Client: The target is dephospho-CoA kinase from Candidatus Saccharibacteria, possibly just one domain of it: MNTSSNNQRSQQPPIIGISGTFASGKDTLSKFLSEHYGYFVESSGDLVRRLSMARHGSIERPDLRETAEYYRKTFGPRFLIDTQIKHYNEQKQNFSGLIIHGLRALGEAKAVKEAGGVLIFVDAPIEERYQRMLSRKRDQEVKLSLEEFKRAEALEWHGGDTDSDFNLAGIKQAADIVLENNGSLESFLSEAVNRLKLPPAGQNA

My starting nanobody, numbered sequentially rather than by an antibody scheme, is: EVQLVESGGGVVQPGGSLRLSCVASRIILRNGIIAWYRQTPGNQRDWLATILIFYRTDYADSVKGRFTVSRDNAKNTVYLQMNSLRPEDTALYYCRDLNRDYWGQGTLVTVSS

Modelled complex:
Amino acid sequence: MNTSSNNQRSQQPPIIGISGTFASGKDTLSKFLSEHYGYFVESSGDLVRRLSMARHGSIERPDLRETAEYYRKTFGPRFLIDTQIKHYNEQKQNFSGLIIHGLRALGEAKAVKEAGGVLIFVDAPIEERYQRMLSRKRDQEVKLSLEEFKRAEALEWHGGDTDSDFNLAGIKQAADIVLENNGSLESFLSEAVNRLKLPPAGQNA
Amino acid sequence: EVQLVESGGGVVQPGGSLRLSCVASRIILRNGIIAWYRQTPGNQRDWLATILIFYRTDYADSVKGRFTVSRDNAKNTVYLQMNSLRPEDTALYYCRDLNRDYWGQGTLVTVSS
């Protein structure tokens, strides 16, 4: 094995954790990285849904909440993330790496970093995020005013001090990369590629 | 393509024991979340037990203390050990990979005198 300092090269991160503010562009980034860089995307919500179907026969919000809380309290704040990483490892030869989307608790963010992953926090101006929320479901009643949207997010911003509590503020503080989605989509994605030290889109090695 | 295959079902007297096996083709079960279910005629499938990573387990109240789920990674197999069987345990038993949402075809357990 060659350990010369002059021979180090950029490598695609094997694990990326993505968190961020409501409607900031997290899904768009995840899809882009999957499509252009070969990442497998897993959502903590999908795993919780499957566990809830086993425990309760239901994916209604109260059952999803109870399920997530039960597994985090019983097996630790990292358990769900560690499960997703281990499941991915069975098939990692088919992909360039793993994206874990939807991180909201500090314990989840810590699990990603301790696994050697890169933690990304995505943000955007509140007005732009609010308009994106309104436009996604125009045919359904939009139930949130701007103030209600802010209050809903505030509950996740710093919901408590334990590793199991929602804590977007703590995740942002711990992030390796903070991305601002405050311009064109192209500039946002280009910054992500650059900060992750990936080759330009369409030039994958 | 991917198939989960249950085996070990059969006829047993009340109070008896059986061990069911769940084996997968073309996938590795060692890091999966595998659950056992059973189904009686005319009813939906009932969840019984789940085995998680690190040999952690979770059980429905109806079988806690009588059934044990376990994993043998060397054999790529998940087991359901069923003890103190009752006539009410008569059912078709399925394993399910919760990560990939695959089901087996089922193995029949009959508990009768």
């Amino acid at each position: 094995m060659n350990t010369s300092s002059n021979n180090q090269r950029s490598q695609q991160p094997p694990i990326i954790g993505i968190s961020g503010t409501f409607a900031s562009g997290k899904d768009t980034l995840s899809k882009f990285l999957s499509e252009h860089y070969g990442y497998f995307v897993e959502s903590s919500g999908d795993l919780v849904r499957r566990l809830s179907m086993a425990r309760h026969g239901s994916i209604e919000r109260p059952d999803l909440r109870e399920t997530a809380e039960y597994y985090r309290k019983t097996f630790g704040p990292r358990f769900l993330i560690d499960t997703q990483i281990k499941h991915y490892n069975e098939q990692k030869q088919n992909f360039s790496g793993l994206i874990i989307h939807g991180l909201r608790a500090l314990g989840e963010a810590k699990a990603v970093k301790e696994a050697g992953g890169v933690l990304i926090f995505v943000d955007a101006p509140i007005e732009e995020r609010y308009q994106r929320m309104l436009s996604r479901k125009r045919d359904q009643e939009v139930k949130l005013s701007l103030e209600e949207f802010k209050r809903a997010e505030a509950l996740e911003w710093h919901g408590g001090d334990t590793d199991s509590d929602f804590n977007l503020a703590g995740i942002k503080q711990a992030a390796d990369i903070v991305l601002e989605n405050n311009g064109s989509l192209e500039s946002f994605l280009s910054e992500a590629v650059n900060r992750l030290k990936l080759p330009p889109a369409g030039q994958n090695a | 393509e991917v198939q989960l295959v249950e085996s070990g079902g059969g006829v047993v007297q009340p109070g008896g024991s059986l061990r069911l096996s769940c084996v997968a083709s073309r996938i590795i079960l060692r890091n999966g979340i595998i659950a056992w279910y059973r189904q009686t005629p005319g009813n939906q499938r009932d969840w019984l037990a789940t085995i998680l990573i690190f040999y952690r387990t979770d059980y429905a109240d109806s079988v806690k203390g009588r059934f044990t789920v376990s994993r043998d990674n060397a054999k790529n197999t998940v087991y359901l050990q069923m003890n103190s069987l009752r006539p009410e345990d008569t059912a078709l038993y399925y394993c399910r990979d919760l990560n990939r949402d695959y089901w087996g075809q089922g193995t029949l357990v009959t508990v009768s005198s």

How does it sit?

Consultant: All structures and binding effects here are computed with a model, not measured. The nanobody lies against a helical surface. In CDR1, its I33 rests on target L51 and T83, and N31 meets K86 and E90. In CDR2, its L52, I53, F54 and R56 cover target Y71, F75, F79, D82, T83 and K86, while D58 pairs with R55. Its framework W47 touches target A54, and CDR3 reaches R50, H87 and E90.

Client: The first trial is I53->F. The isoleucine lies against target F79, D82, T83 and K86. What happens?

Consultant: The mutation is predicted to impair binding, so the starting design remains the template, our best so far. The variant has no reliable pose, but a rigid ring may be too bulky here.

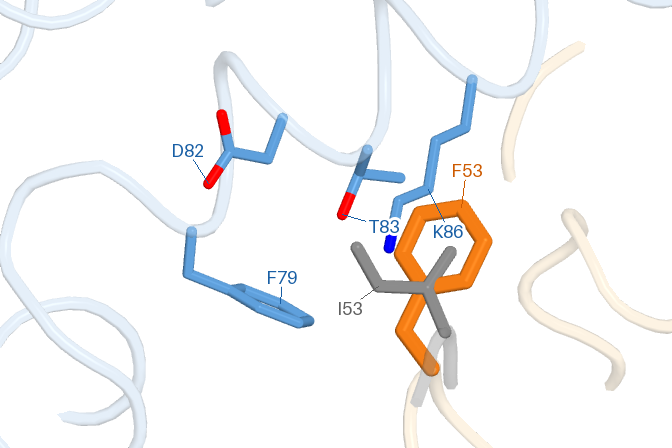
I53->F beside target F79, D82, T83 and K86, with the old side chain gray, the new one orange and target residues blue. Here and below, any dashes link polar atoms that lie close in one sampled model; the description keeps to bonds found in a majority of the models.

Client: What about D58->Y/N99->Q? D58 forms a salt bridge with target R55 and hydrogen bonds to Y70 and Y71. N99 touches target H87, and its backbone bonds to R50.

Consultant: Predicted affinity decreases, and the template stays. The model cannot place this variant with confidence. Losing the aspartate's charge is a plausible cause, though either mutation could contribute.

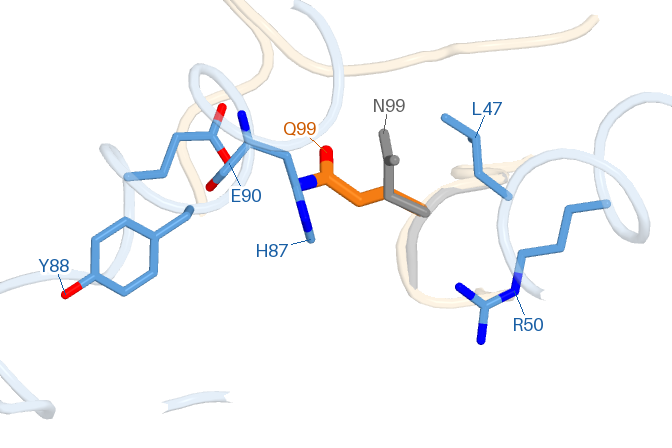
N99->Q overlaid on the earlier pose, near target R50, H87 and E90.

Client: And R56->K, where the arginine leans on target F75?

Consultant: This is predicted to be advantageous, and becomes the template. Lysine keeps both the positive charge and the F75 contact, while binder I53 loses touch with target D82. The contacts don't explain the gain.

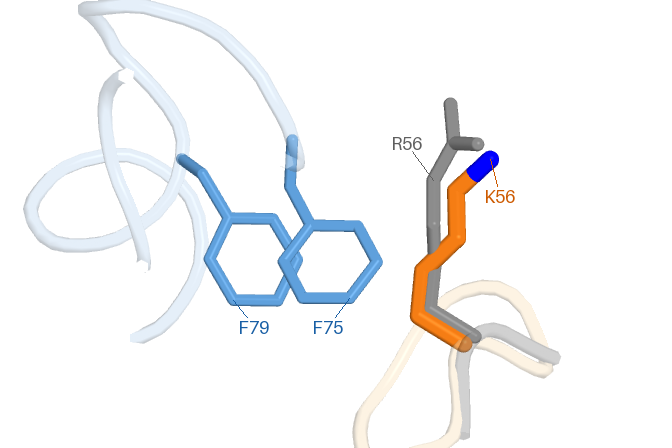
R56->K with target F75 and F79.

Client: Next is I28->T/I34->V/I53->T. Only I53 has steady target contacts, now with F79 and T83.

Consultant: The variant is predicted to bind more tightly, so all three mutations carry forward. T28 and V34 make no steady contact. T53 lies against target K86, and binder F54 gains D82. A small polar side chain may suit the charged K86, but the credit can't be divided.

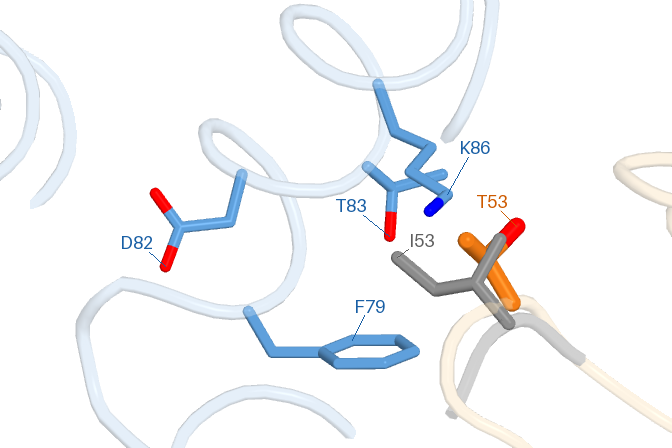
I53->T among target F79, D82, T83 and K86.

Client: How does I33->F/Y55->D fare? I33 now only grazes target L47, L51 and T83, and Y55 has no steady partner.

Consultant: Predicted affinity increases, and both join the template. F33 settles against all three target residues, while D55 has no steady partner either. The larger ring probably fills a greasy space that isoleucine barely reaches, though the two mutations aren't tested apart.

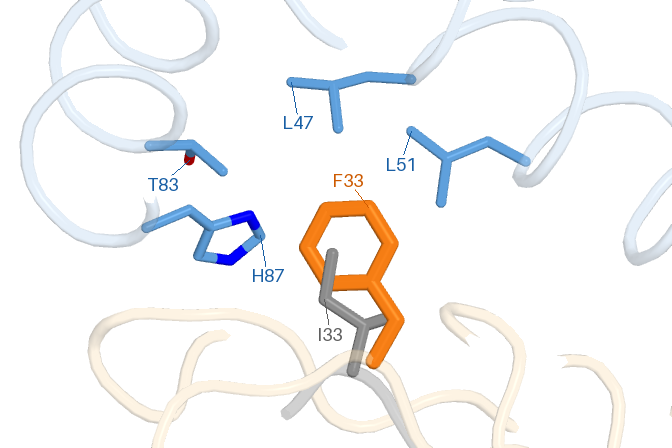
I33->F facing target L47, L51, T83 and H87.

Client: Take F54->R/T57->V/D58->F. F54 contacts target F79, D82 and K86, T57 brushes F75, and D58 holds R55, Y70 and Y71.

Consultant: That is predicted to be severely damaging, and none of it is kept. No dependable pose emerges. Phenylalanine at 58 cannot make the aspartate's polar bonds, and arginine at 54 might repel target K86, but no single mutation can be blamed.

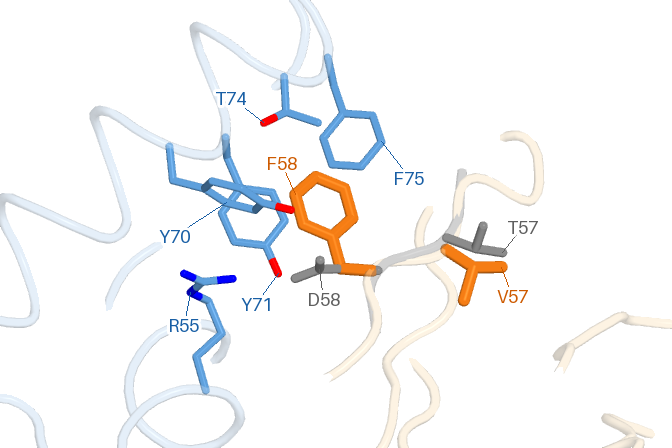
D58->F/T57->V overlaid on the earlier pose, by target R55, Y70, Y71 and F75.

Client: What does L52->I do? The leucine nestles among target Y71, F75 and F79.

Consultant: Predicted affinity decreases sharply, so leucine stays. Isoleucine touches the same three rings, although binder F54 loses target D82. The contacts hardly account for so large a drop. Perhaps branching next to the backbone fits this aromatic cluster less well or shifts the loop.

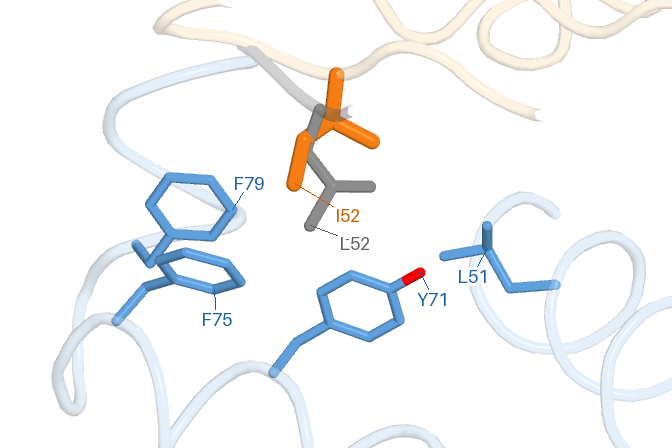
L52->I with target L51, Y71, F75 and F79.

Client: Now F54->M/D58->N. F54 sits on target F79, D82 and K86, and D58 bonds to R55, Y70 and Y71.

Consultant: The pair is predicted to bind much more weakly and is dropped. Its placement is uncertain. Asparagine resembles aspartate in shape but has no charge for a salt bridge, which may matter, though the methionine could share responsibility.

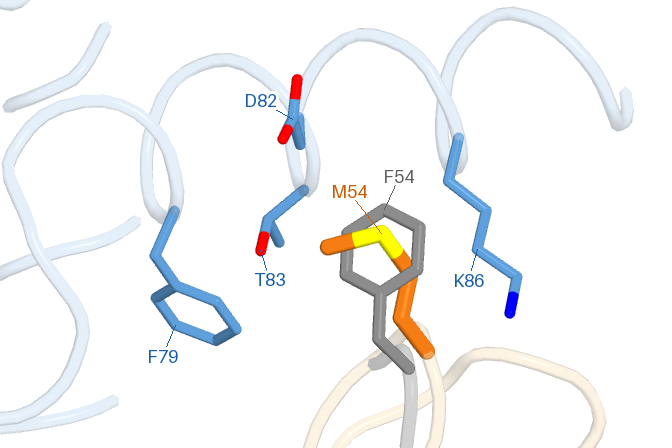
F54->M near target F79, D82, T83 and K86.

Client: What about F33->H/T53->Y? F33 covers target L47, L51 and T83. In the current template, T53 touches T83 and K86 and hydrogen bonds to H87.

Consultant: These are predicted to impair binding greatly, leaving the template unchanged. H33 retains only target L47. Y53 keeps T83 and K86 but lacks the H87 bond, and binder N31 loses its packing against K86. Histidine may be too polar for the leucines, tyrosine too large, or both.

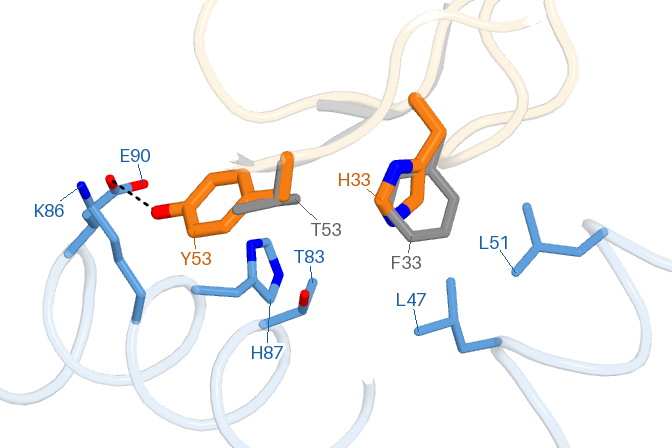
T53->Y/F33->H with target L47, L51, T83, K86 and H87.

Client: And D58->Y alone, replacing the partner of target R55, Y70 and Y71?

Consultant: By itself it is predicted to be highly damaging, so aspartate stays. There is no trustworthy pose. A big neutral ring presumably cannot replace a compact carboxylate that both pairs with arginine and accepts hydrogen bonds from tyrosines.

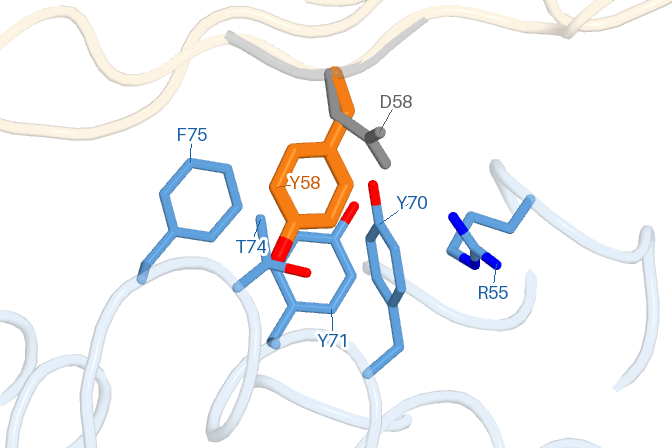
D58->Y overlaid on the earlier pose, beside target R55, Y70, Y71 and F75.

Client: How about D58->T, a small polar residue facing that same arginine and tyrosine pair?

Consultant: Predicted affinity decreases steeply, and the template stands. Threonine rests against target Y70, Y71 and F75, but the salt bridge and both hydrogen bonds are gone. That suggests bulk is not the whole problem at 58, and packing cannot substitute for the carboxylate.

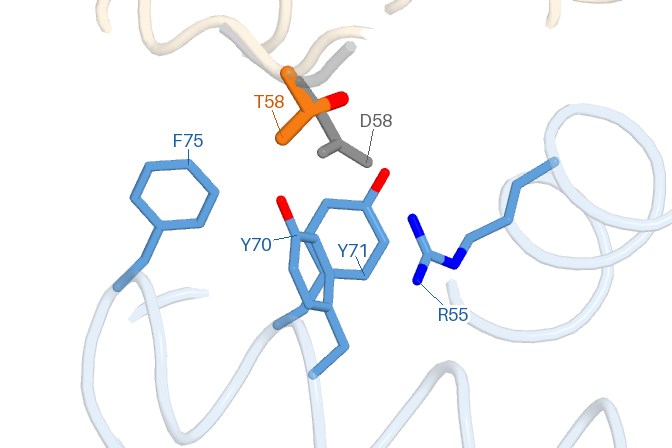
D58->T with target R55, Y70, Y71 and F75.

Client: Next, L52->K, at the leucine between target Y71, F75 and F79.

Consultant: This variant is predicted to bind far more weakly and is set aside. The model finds no convincing pose. Burying a charge is probably costly here, and with isoleucine also disfavored, the site seems sensitive to shape as well as polarity.

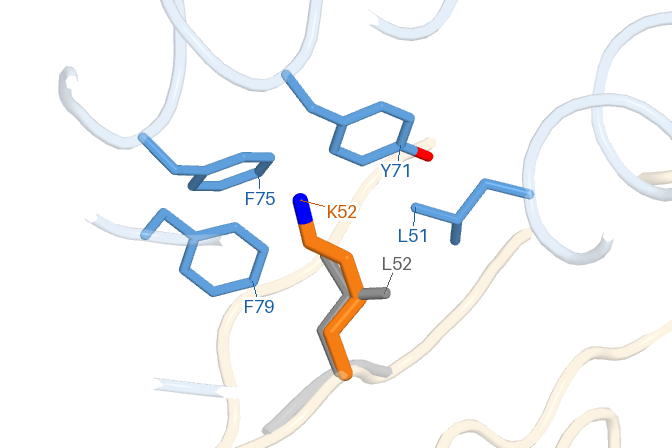
L52->K overlaid on the earlier pose, amid target L51, Y71, F75 and F79.

Client: What of R30->K/L52->I? R30 just skims target E90, and L52 meets the three aromatic rings.

Consultant: Together they are predicted to be very damaging, and neither is kept. K30 gains a salt bridge with target E90, but I52 loses Y71. Binder W47, T53 and F54 lose target R55, K86 and D82, respectively. The backbones of binder L98 and N99 bond to target R50, which also comes near the like charge of binder R96. Since L52->I alone causes a large predicted loss, it is the likelier cause.

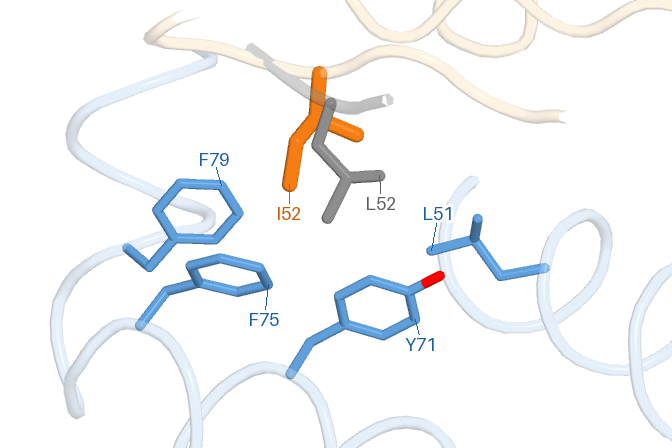
L52->I with target L51, Y71, F75 and F79.

Client: Consider F54->Q/T57->M. F54 lies on target F79, D82 and K86, while T57 scarcely reaches F75.

Consultant: The pair is predicted to be tolerated, with about the same affinity, so the template holds. Neither new residue makes steady contact, and binder T53 loses its packing on target T83 and K86. However, binder F33 gains target F79 and L80, and the R30 backbone bonds to H87. A shifted pose may compensate, so F54 appears dispensable in this combination.

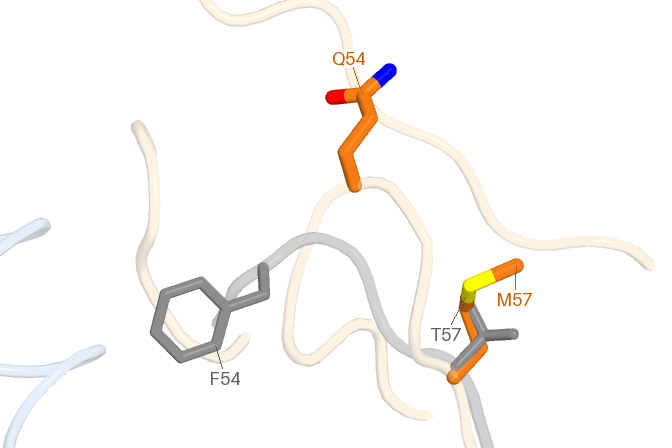
F54->Q/T57->M with the old binder overlaid on the new pose and no target residue close enough to draw.

Client: And T53->R? The threonine contacts target T83 and K86 and bonds to H87.

Consultant: It is predicted to impair binding severely, so threonine remains. The pose is unresolved, but a long positive side chain could crowd the helix and repel target K86. Crowding would also fit the results with phenylalanine and tyrosine here.

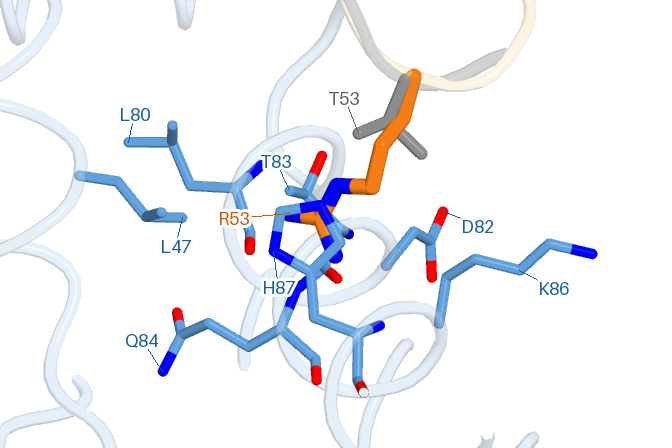
T53->R overlaid on the earlier pose, near target D82, T83, K86 and H87.

Client: What happens with F33->Y/D58->G/L98->G? F33 sits on target L47, L51 and T83, D58 engages R55, Y70 and Y71, and L98 touches A54.

Consultant: Predicted affinity decreases greatly, and the template is retained. The variant cannot be placed reliably. Removing the carboxylate may be enough to explain this, so it says little about the added hydroxyl at 33 or the lost leucine at 98.

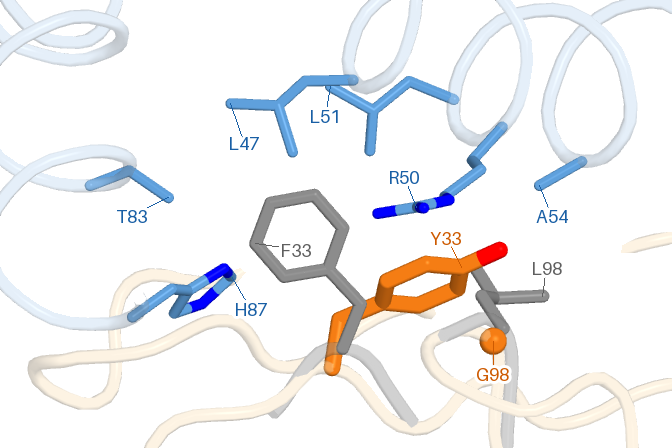
F33->Y/L98->G overlaid on the earlier pose, by target L47, L51, A54 and T83.

Client: How about T50->V? The binder's threonine only brushes target A54.

Consultant: That is predicted to be roughly neutral, and isn't adopted. Valine grazes target Y71 instead. The two side chains are similar in size and barely engage the target, so swapping a hydroxyl for a methyl probably matters little.

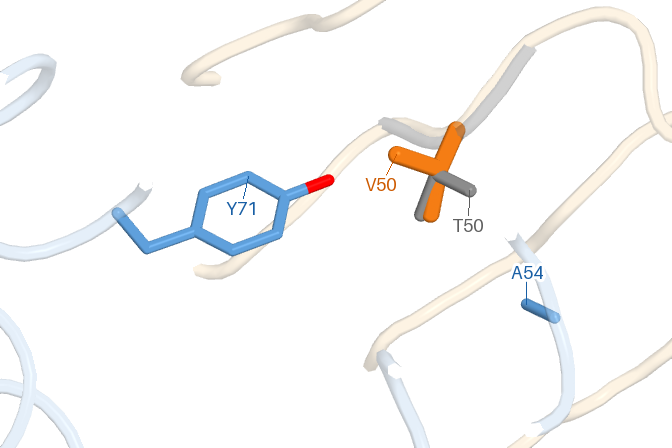
T50->V with target A54 and Y71.

Client: And L52->A/F54->I? L52 contacts target Y71, F75 and F79, and F54 contacts F79, D82 and K86.

Consultant: The variant is predicted to bind much more weakly and is not kept. It yields no credible pose. Alanine would probably leave a gap among the aromatic rings, although isoleucine at 54 may contribute too.

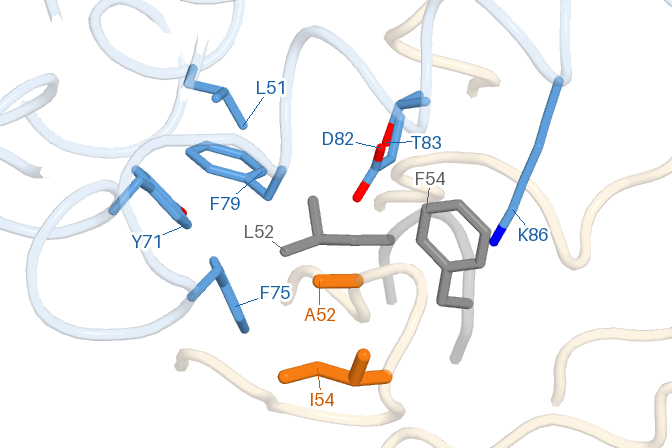
L52->A/F54->I with target Y71, F75, F79, D82 and K86.

Client: Which design comes out best overall?

Consultant: The template carrying I28->T/I33->F/I34->V/I53->T/Y55->D/R56->K: EVQLVESGGGVVQPGGSLRLSCVASRITLRNGFVAWYRQTPGNQRDWLATILTFDKTDYADSVKGRFTVSRDNAKNTVYLQMNSLRPEDTALYYCRDLNRDYWGQGTLVTVSS

It is predicted to bind much more tightly than the starting design, though confidence in its modelled interface is only moderate.

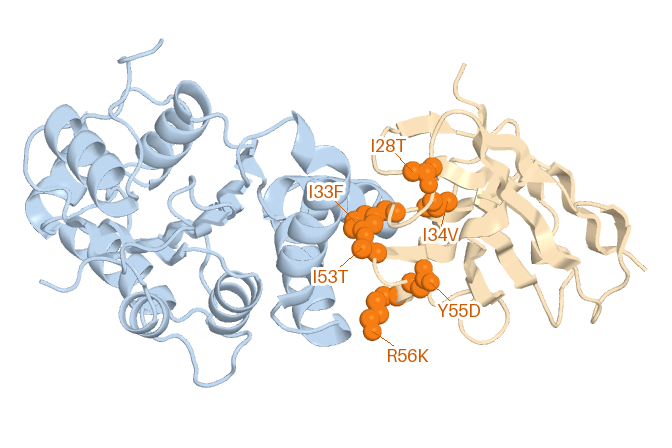
The whole final complex, with the target pale blue, the binder pale orange and side chains that differ from the start as orange spheres.

Client: So what does this target want from a binder?

Consultant: The predictions most clearly favor two residues present from the start. One is aspartate at binder position 58, pairing with target R55 and bonding to Y70 and Y71. The other is leucine at 52, fitted among target Y71, F75 and F79.

They also favor lysine over arginine at 56, against target F75. Phenylalanine at 33 appears to suit target L47, L51 and T83, and a small threonine at 53 suits T83, K86 and H87, though both arrive alongside other mutations. Binder N31, W47 and L98 round out the interface, but are never varied alone. There seems to be latitude at 50, and at 54 and 57 when changed together to glutamine and methionine.

The predictions argue against removing the carboxylate at 58, putting isoleucine, a charge or probably a much smaller residue at 52, and placing large aromatic or positive side chains at 53.